# An antibody Fv against the C-terminal helix of a YlxR family protein

A histidine on the last helix of the target, a YlxR family protein from Bacillota, lies at the heart of this site, with a tyrosine one turn before it and an arginine one turn after. The binder is an antibody Fv. Every structure and binding outcome here is a model's prediction, and none is measured.

Target sequence: MKPRKIPMRKCVVSQQLYPKKELTRIVRQGDGTVAIDPSGRLNGRGAYISLNPELALKAKKSKVFERQLEVSIPDSFYDELFAYLEHKKARSLLGL

Starting Fv: VH: QVQLKESGPGLVAPSQSLSITCTVSGFSSLVFEYNWVRQPPGKGLEWLGMISYNGVTAYNSALKSRLSISKDNSKSQVFLKMNSLHTDDTARYYCARNRLEDKPYWGQGTTLTVSS VL: DIQMTQSPASLSASVGETVTITCRASGNINKFLAWYQQKQGKSPQLLVYYAYRLVDGVPSRFSGSGSGTQYSLKINSLQPEDFGSYYCQHDGFKTTTFGGGTKLEIK

Predicted starting complex, target first:
């Protein structure tokens, strides 16, 4: 039985590679809205961010997601993203 | 395909202890979180507690003093213990598994009746 | 622990109608909210997670929405198979809480 390759993706904020399962996908949907994609299955152009909540603050300042996804992103999205990554990090530290 | 099956004593007297086993089949030893949920007859769902793959537990604060969750990875089993049973603990008890997917797996549940 | 107040407790509607069920959290739950359907005699089935994401295979007539402390499940064009009980669930990072439930009865 062949060993599975672990899919790797780049965190667009830190530029570091991570296993896809350790990343959160951000997607621009067909109506131009940006959403967090917990399952990774939403249709649209995506970008990835790793588990560190501080990266959401860096992305807000740098506009890296707006450049990557070619869309304007409201400040409230970055607040949501921070809270989402904080929750995911806390669960990861508990082994969840 | 993943299956969860709860088994327990069915009928227990008040003040005694409950022990329910969730047996998990159809999967590898992958990392999973397991939850216990109960439902009294005709009433809603009540979360009891969870155990993570690395053994961290958390419990419903109202029931915490009476609950213990543990597991045996070699047998693919998760255990719920509850002390000092009351008639109000009469319910269907479910185990459920969360991980990776947006669709958790639930057992069919096992009924516990607490009566003299 | 976060408390979840679900309303209404029961609801009657006709096939083809649109209904909305709501949940209020005692504090900000940041869209960490799921919706379950439970048919009589069956285990709960997940419909929606992260407030608005439909589980694969769930009909598109179901939709979830909300943020902060206020969340809703909407069912468009009710079908006979939609009757049963519905529960919201806050999925915290360590603990979880269910709403009191809504029994949906079809006229």
């Amino acid at each position: 039985m062949k060993p599975r390759k672990i899919p790797m993706r780049k965190c667009v904020v830190s530029q570091q590679l991570y296993p896809k399962k350790e990343l959160t996908r951000i997607v621009r949907q067909g109506d131009g809205t940006v959403a967090i994609d917990p399952s990774g299955r939403l249709n649209g152009r995506g970008a990835y961010i790793s588990l560190n909540p501080e990266l959401a603050l860096k992305a807000k300042k740098s506009k890296v997601f707006e450049r990557q996804l070619e869309v304007s992103i409201p400040d409230s999205f970055y607040d949501e993203l921070f809270a989402y990554l904080e929750h995911k990090k806390a669960r990861s530290l508990l082994g969840l | 395909q993943v299956q969860l099956k709860e088994s327990g004593p069915g009928l227990v007297a008040p003040s005694q202890s409950l022990s329910i086993t969730c047996t998990v089949s159809g999967f590898s030893s992958l990392v999973f979180e397991y939850n216990w949920v109960r439902q009294p007859p005709g009433k809603g769902l009540e979360w009891l507690g969870m155990i993570s793959y690395n053994g961290v537990t958390a419990y419903n604060s109202a029931l915490k003093s009476r609950l213990s969750i543990s597991k045996d990875n070699s047998k693919s089993q998760v255990f719920l213990k509850m002390n000092s049973l009351h008639t109000d603990d009469t319910a269907r008890y479910y185990c459920a598994r969360n991980r990776l997917e947006d669709k958790p797996y639930w057992g069919q549940g096992t009924t516990l009746t607490v009566s003299s | 622990d976060i408390q979840m107040t679900q309303s209404p407790a029961s609801l009657s509607a006709s096939v083809g109608e649109t209904v909305t069920i709501t949940c209020r959290a005692s504090g900000n739950i940041n869209k960490f909210l799921a919706w379950y359907q439970q048919k009589q005699g069956k285990s709960p089935q997940l419909l929606v997670y992260y407030a608005y994401r439909l589980v694969d295979g769930v009909p598109s007539r179901f939709s979830g929405s909300g943020s902060g402390t206020q969340y809703s499940l909407k069912i468009n064009s009710l079908q006979p198979e939609d009757f049963g009980s519905y529960y919201c669930q806050h999925d915290g990072f360590k603990t979880t809480t269910f709403g009191g439930g809504t029994k949906l009865e079809i006229k």

Numbering is sequential along each chain and follows no antibody scheme. Binder residues are marked heavy or light. The light chain lies along the target's helix (E80, A83, Y84, H87, A90, R91, L94) and reaches its loop from P38 to L42, while the heavy chain mainly covers the target's tail, L94 to L96. Each design makes one swap in the incumbent, the best design so far, and is compared with it.

## The helix face and the tail

Design 1 makes light G92P in CDR-L3, where the glycine grazes target H87 and R91. Predicted binding is sharply reduced. The model cannot place this variant with confidence. Proline may restrict a backbone that needs glycine's freedom, or add bulk where there is little room.

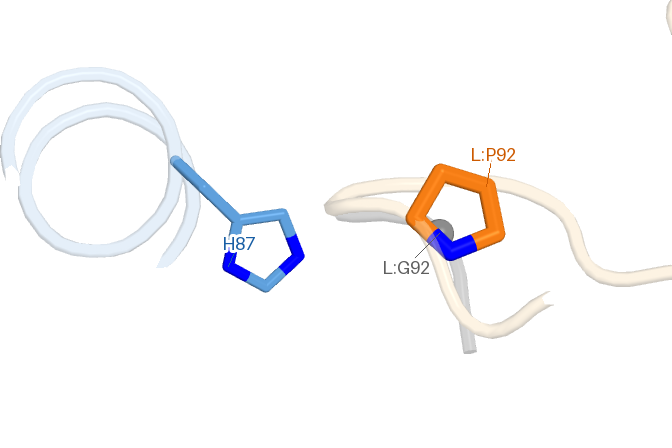
Light G92P beside target H87, with the old side chain in gray, the new one in orange and the target in blue. The close-ups each come from a single predicted structure, whose polar contacts are dashed; some don't hold up in repeat predictions, and the text doesn't count them.

Design 2 is light F32Y in CDR-L1, where the phenylalanine rests against target Y84 and H87. By the model, it is far less likely to bind. No reliable binding geometry emerges. Since tyrosine adds only a hydroxyl, the ring tip probably lacks space or a polar partner for one.

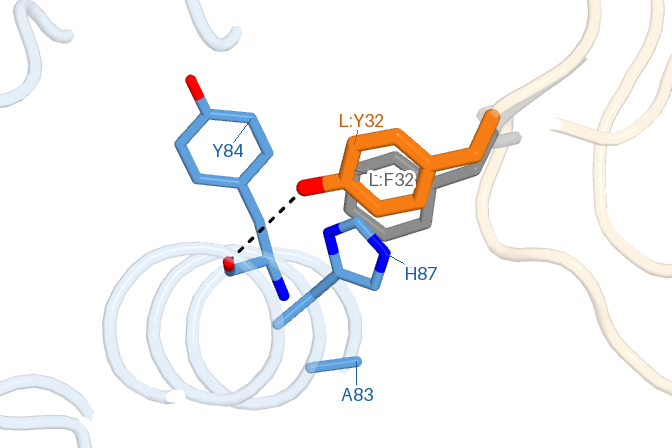
Light F32Y with target A83, Y84 and H87.

Design 3, light G92L, returns to the glycine that skims target H87 and R91. The swap is computed to be strongly unfavorable, and the Fv's placement is uncertain. Leucine lacks proline's ring yet fares badly too, suggesting a need for glycine's small size or unusual backbone angles.

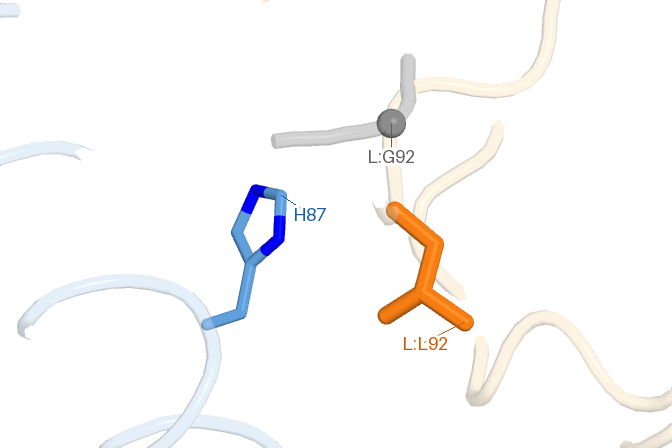
Light G92L next to target H87.

Design 4 carries heavy S52D in CDR-H2. The serine hydrogen-bonds to the backbone of target L94 and lies against L96. This variant is predicted to bind much more weakly. Its contacts cannot be read reliably, but a carboxylate plausibly sits poorly among leucines and backbone carbonyls, to which it cannot donate a hydrogen bond.

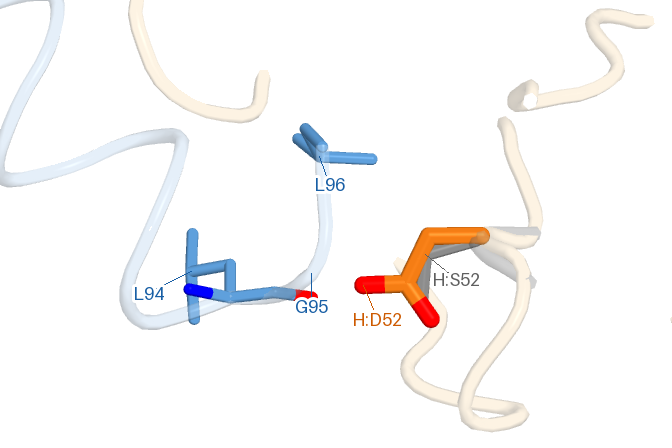
Heavy S52D, laid onto the earlier design's pose, with target L94, G95 and L96.

Design 5, light F32I, replaces the ring that meets target Y84 and H87. It underperforms badly in silico, leaving the starting Fv as the incumbent. The model finds no convincing arrangement for it. A shorter, branched side chain probably cannot reproduce the ring's flat contact.

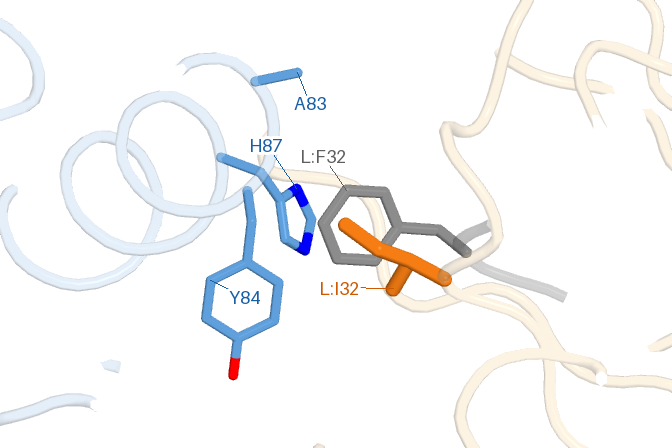
Light F32I with target A83, Y84 and H87.

## CDR-L3 and the light framework

Design 6 makes light D91E in CDR-L3, where the aspartate's backbone hydrogen-bonds to target H87. Predicted binding is improved, and this design becomes the incumbent. The glutamate only brushes H87, and the backbone hydrogen bond from light F93 to that histidine also disappears. These contacts do not explain the gain, although the longer side chain may let the loop settle differently.

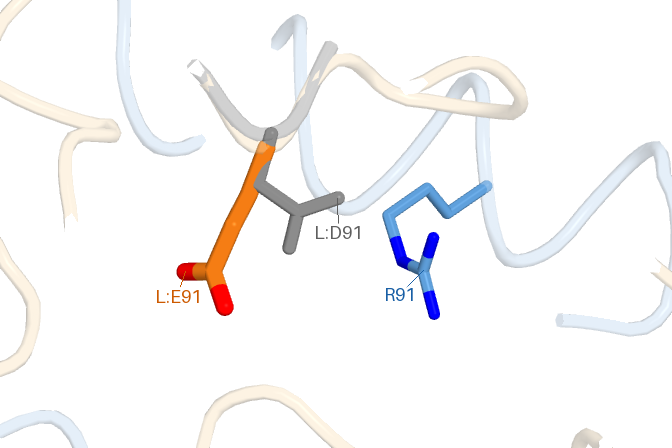
Light D91E with target R91.

Design 7 is light Y49R, at a framework tyrosine that leans on target P38 in the incumbent. The model rates it far less likely to bind, so the tyrosine stays. The arginine holds no lasting contact with the target. Aromatic rings fit well against proline, and a flexible, charged chain is probably a poor substitute.

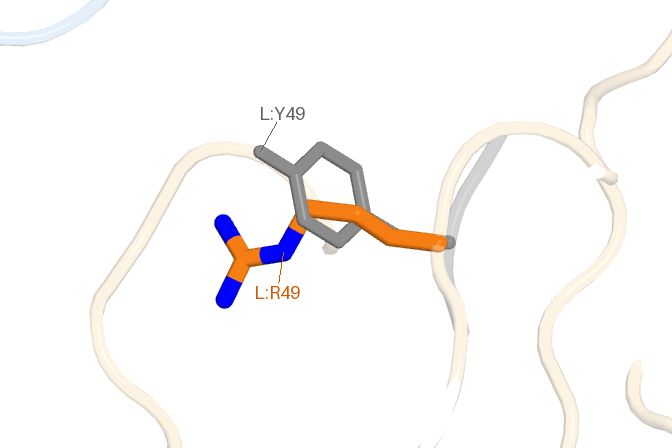
Light Y49R, with the old binder laid onto the new pose and no target residue near enough to draw.

Design 8 introduces light F93V in CDR-L3. The phenylalanine spreads across target H87, A90, R91 and L94, and its backbone hydrogen-bonds to R91. The variant outperforms the incumbent in silico and replaces it, carrying light D91E along. Valine keeps the contacts with target A90 and R91 and the backbone bond, while giving up H87 and L94. A compact side chain may seat more comfortably against this part of the helix, even though it touches less of it.

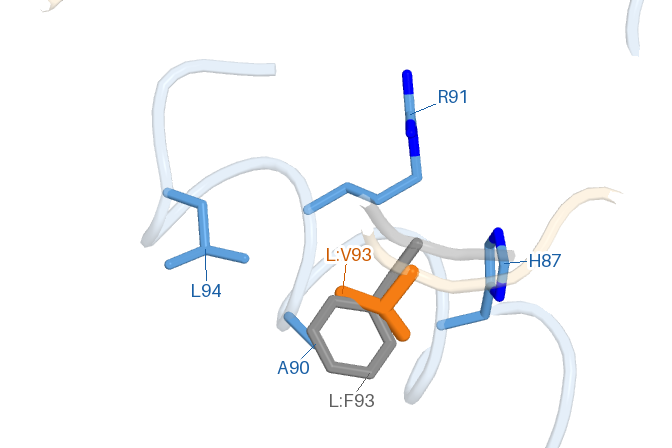
Light F93V among target H87, A90, R91 and L94.

## CDR-H3

Design 9, heavy R99Q, alters a CDR-H3 arginine that has no persistent contact with the target. Predicted binding is essentially unchanged, and the swap is not kept. Glutamine also stays clear of the target, so the positive charge seems to contribute little.

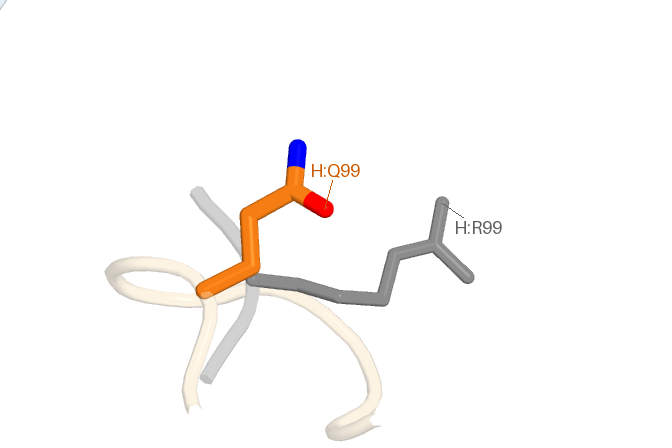
Heavy R99Q, with no target residue close enough to show.

Design 10 makes heavy L100P at the neighboring leucine, likewise out of steady contact. It performs about as well as the incumbent in silico, and the leucine remains. Proline gains no contact, and the loop apparently accommodates its rigidity.

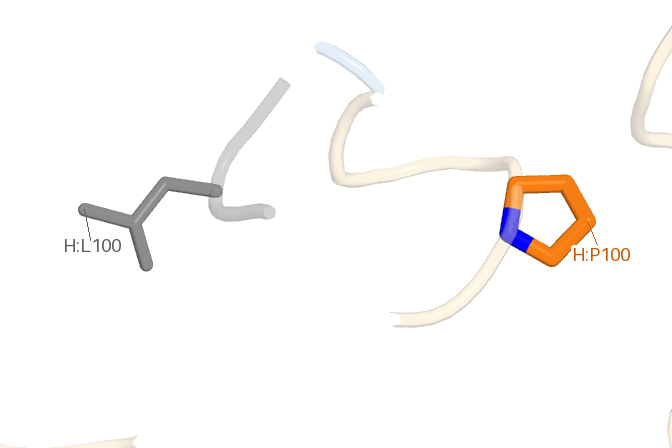
Heavy L100P, with the old binder laid onto the new pose and no target residue within drawing range.

## Light loops around the target histidine

Design 11 is light F32L, at the ring lying against target Y84 and H87. The swap is computed to be highly unfavorable and is dropped. Leucine retains H87 but loses Y84. Elsewhere, heavy N54 gains contact with target G95, and heavy S52 loses L96. Hydrophobicity alone appears insufficient, as spanning both target rings probably takes phenylalanine's reach and shape.

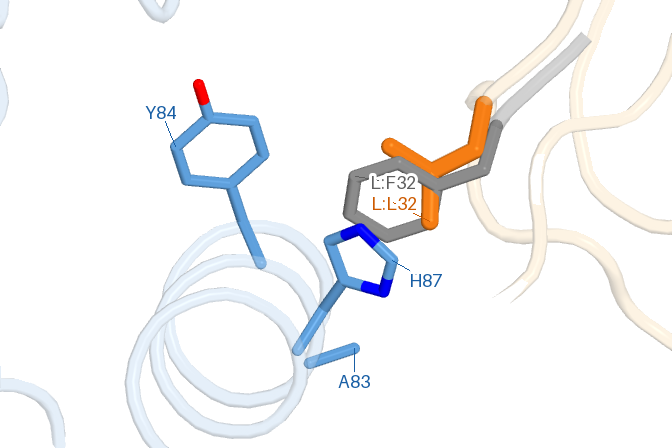
Light F32L with target A83, Y84 and H87.

Design 12, light E91F, replaces the glutamate that lightly touches target H87. By the model it is about as likely to bind, so glutamate stays. Phenylalanine makes the same faint contact. Heavy N54 gains a hydrogen bond to the backbone of target G95, heavy R99 gains one to H87, and heavy V56 meets L96 as heavy S52 leaves it. Since a neutral ring serves as well as glutamate, the earlier gain here may owe more to removing aspartate than to placing a charge.

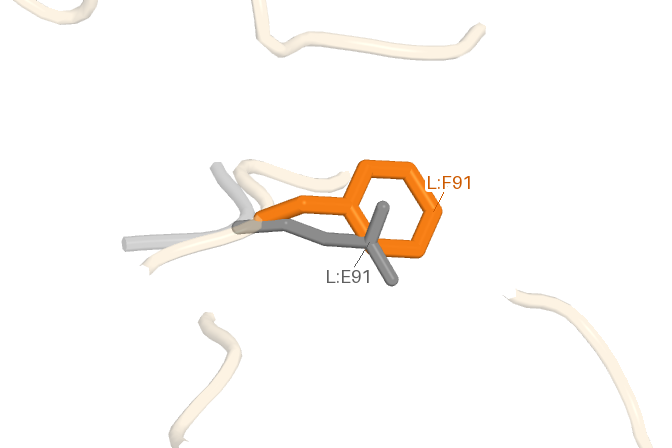
Light E91F, with no target residue near enough to draw.

## The helix end and its surroundings

Design 13 makes heavy N54V in CDR-H2, where the asparagine just reaches target L94 and G95. Predicted binding holds level, and the incumbent stands. Valine settles against G95, but a glycine offers little surface to bury, which may be why nothing is gained.

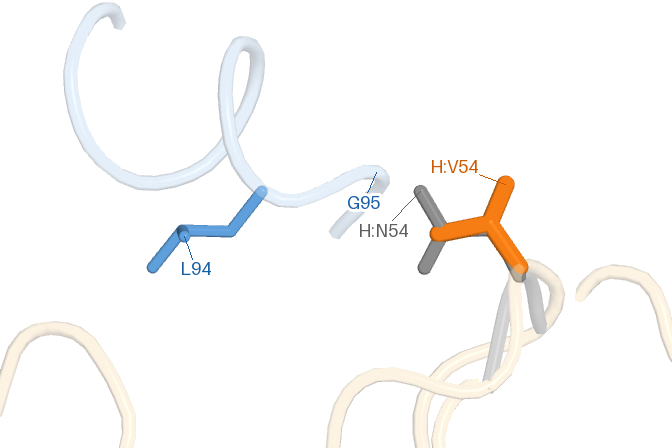
Heavy N54V beside target L94 and G95.

Design 14 carries light K94M, at a CDR-L3 lysine that lies along target L94. The swap is computed to be roughly neutral and is not adopted. Methionine preserves the contact, suggesting that it comes from the hydrocarbon part of the side chain and needs no charge.

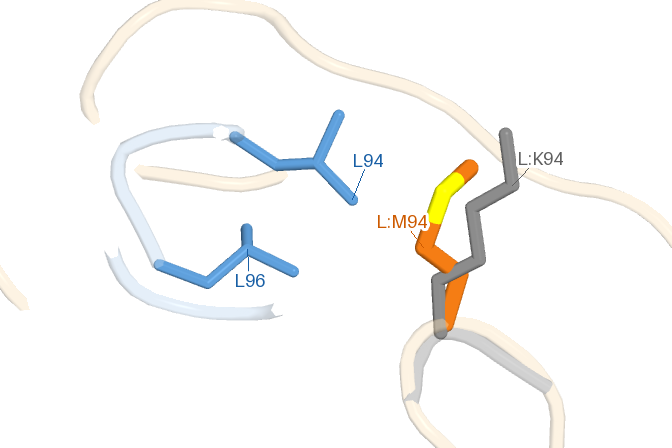
Light K94M with target L94 and L96.

Design 15 applies light F32I to the current incumbent, whose phenylalanine still bridges target Y84 and H87. It is predicted to bind far more weakly and is set aside. Isoleucine, like leucine, touches H87 and misses Y84. Light E91 gains a backbone hydrogen bond to target H87, along with close contact and a salt bridge to R91, but these apparently cannot make up for the ring.

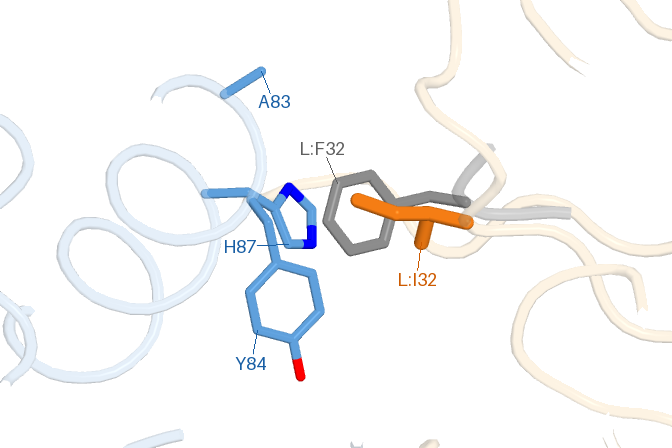
Light F32I shown against target A83, Y84 and H87.

Design 16 is heavy L30M in CDR-H1, where the leucine has no stable target contact. In silico it roughly matches the incumbent, which is retained. Methionine finds no steady partner either, as might be expected for a conservative swap outside the contact surface.

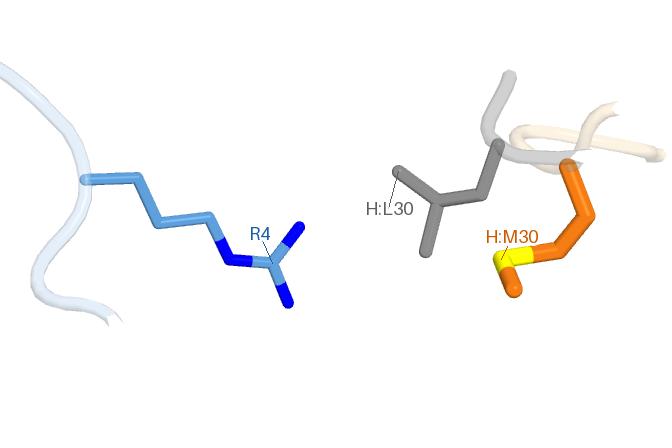
Heavy L30M with target R4.

Design 17, heavy Y53I, changes a CDR-H2 tyrosine that grazes target G95. Predicted binding is about the same, and the swap is not carried forward. Isoleucine sits more firmly against G95, but closer contact with this glycine again seems to count for little.

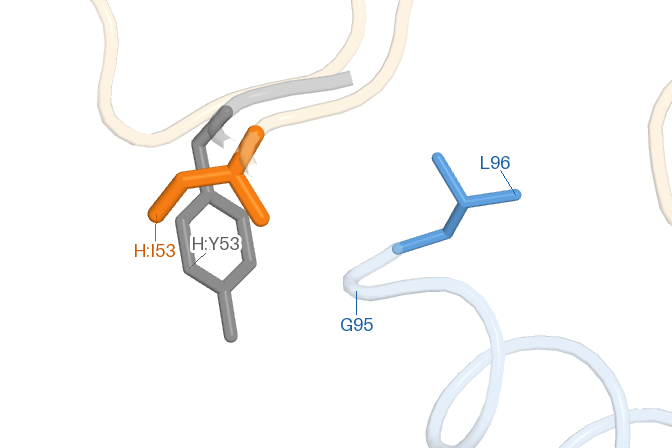
Heavy Y53I near target G95 and L96.

## The whole interface

The best design overall is design 8, which combines light D91E and F93V. By the model it is far more likely to bind than the starting Fv, and its interface is predicted with confidence.

Final Fv: VH: QVQLKESGPGLVAPSQSLSITCTVSGFSSLVFEYNWVRQPPGKGLEWLGMISYNGVTAYNSALKSRLSISKDNSKSQVFLKMNSLHTDDTARYYCARNRLEDKPYWGQGTTLTVSS VL: DIQMTQSPASLSASVGETVTITCRASGNINKFLAWYQQKQGKSPQLLVYYAYRLVDGVPSRFSGSGSGTQYSLKINSLQPEDFGSYYCQHEGVKTTTFGGGTKLEIK

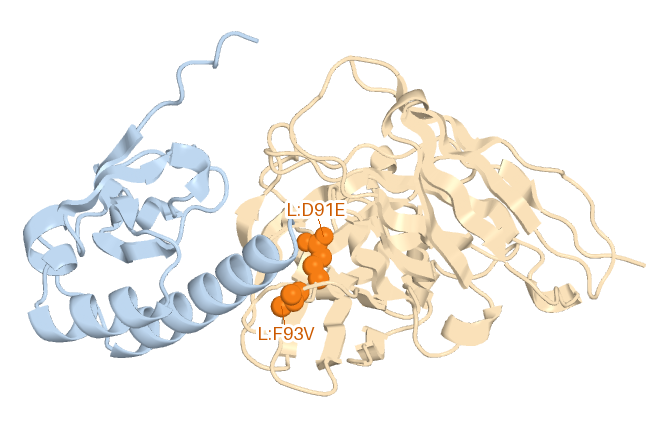
The final complex, with the target in pale blue, the binder in pale orange and the side chains changed by light D91E and F93V as orange spheres.

The predictions favor a binder with aromatic rings at two places: phenylalanine at light 32, across target Y84 and H87, and tyrosine at light 49, against target P38. In CDR-L3 they favor glycine at light 92 and valine over phenylalanine at light 93, facing target A90 and R91. At light 91, glutamate is preferred to aspartate, and phenylalanine does about as well as glutamate.

Heavy E33, M50 and S52 surround target L96 in the final model, and light Y50 meets target P38, Y84 and E80. Salt bridges join heavy E33 to target R91, light K31 to target E80 and light D56 to target R41. Of these binder residues only heavy S52 is tested by a swap, so the importance of the others is inferred from structure alone.

The swaps tried at heavy 30, 53, 54, 99 and 100 and at light 94 leave predicted binding about level. The changes to avoid, by these predictions, are tyrosine, leucine or isoleucine at light 32, proline or leucine at light 92, arginine at light 49, and aspartate at heavy 52 beside the target's leucine-rich tail.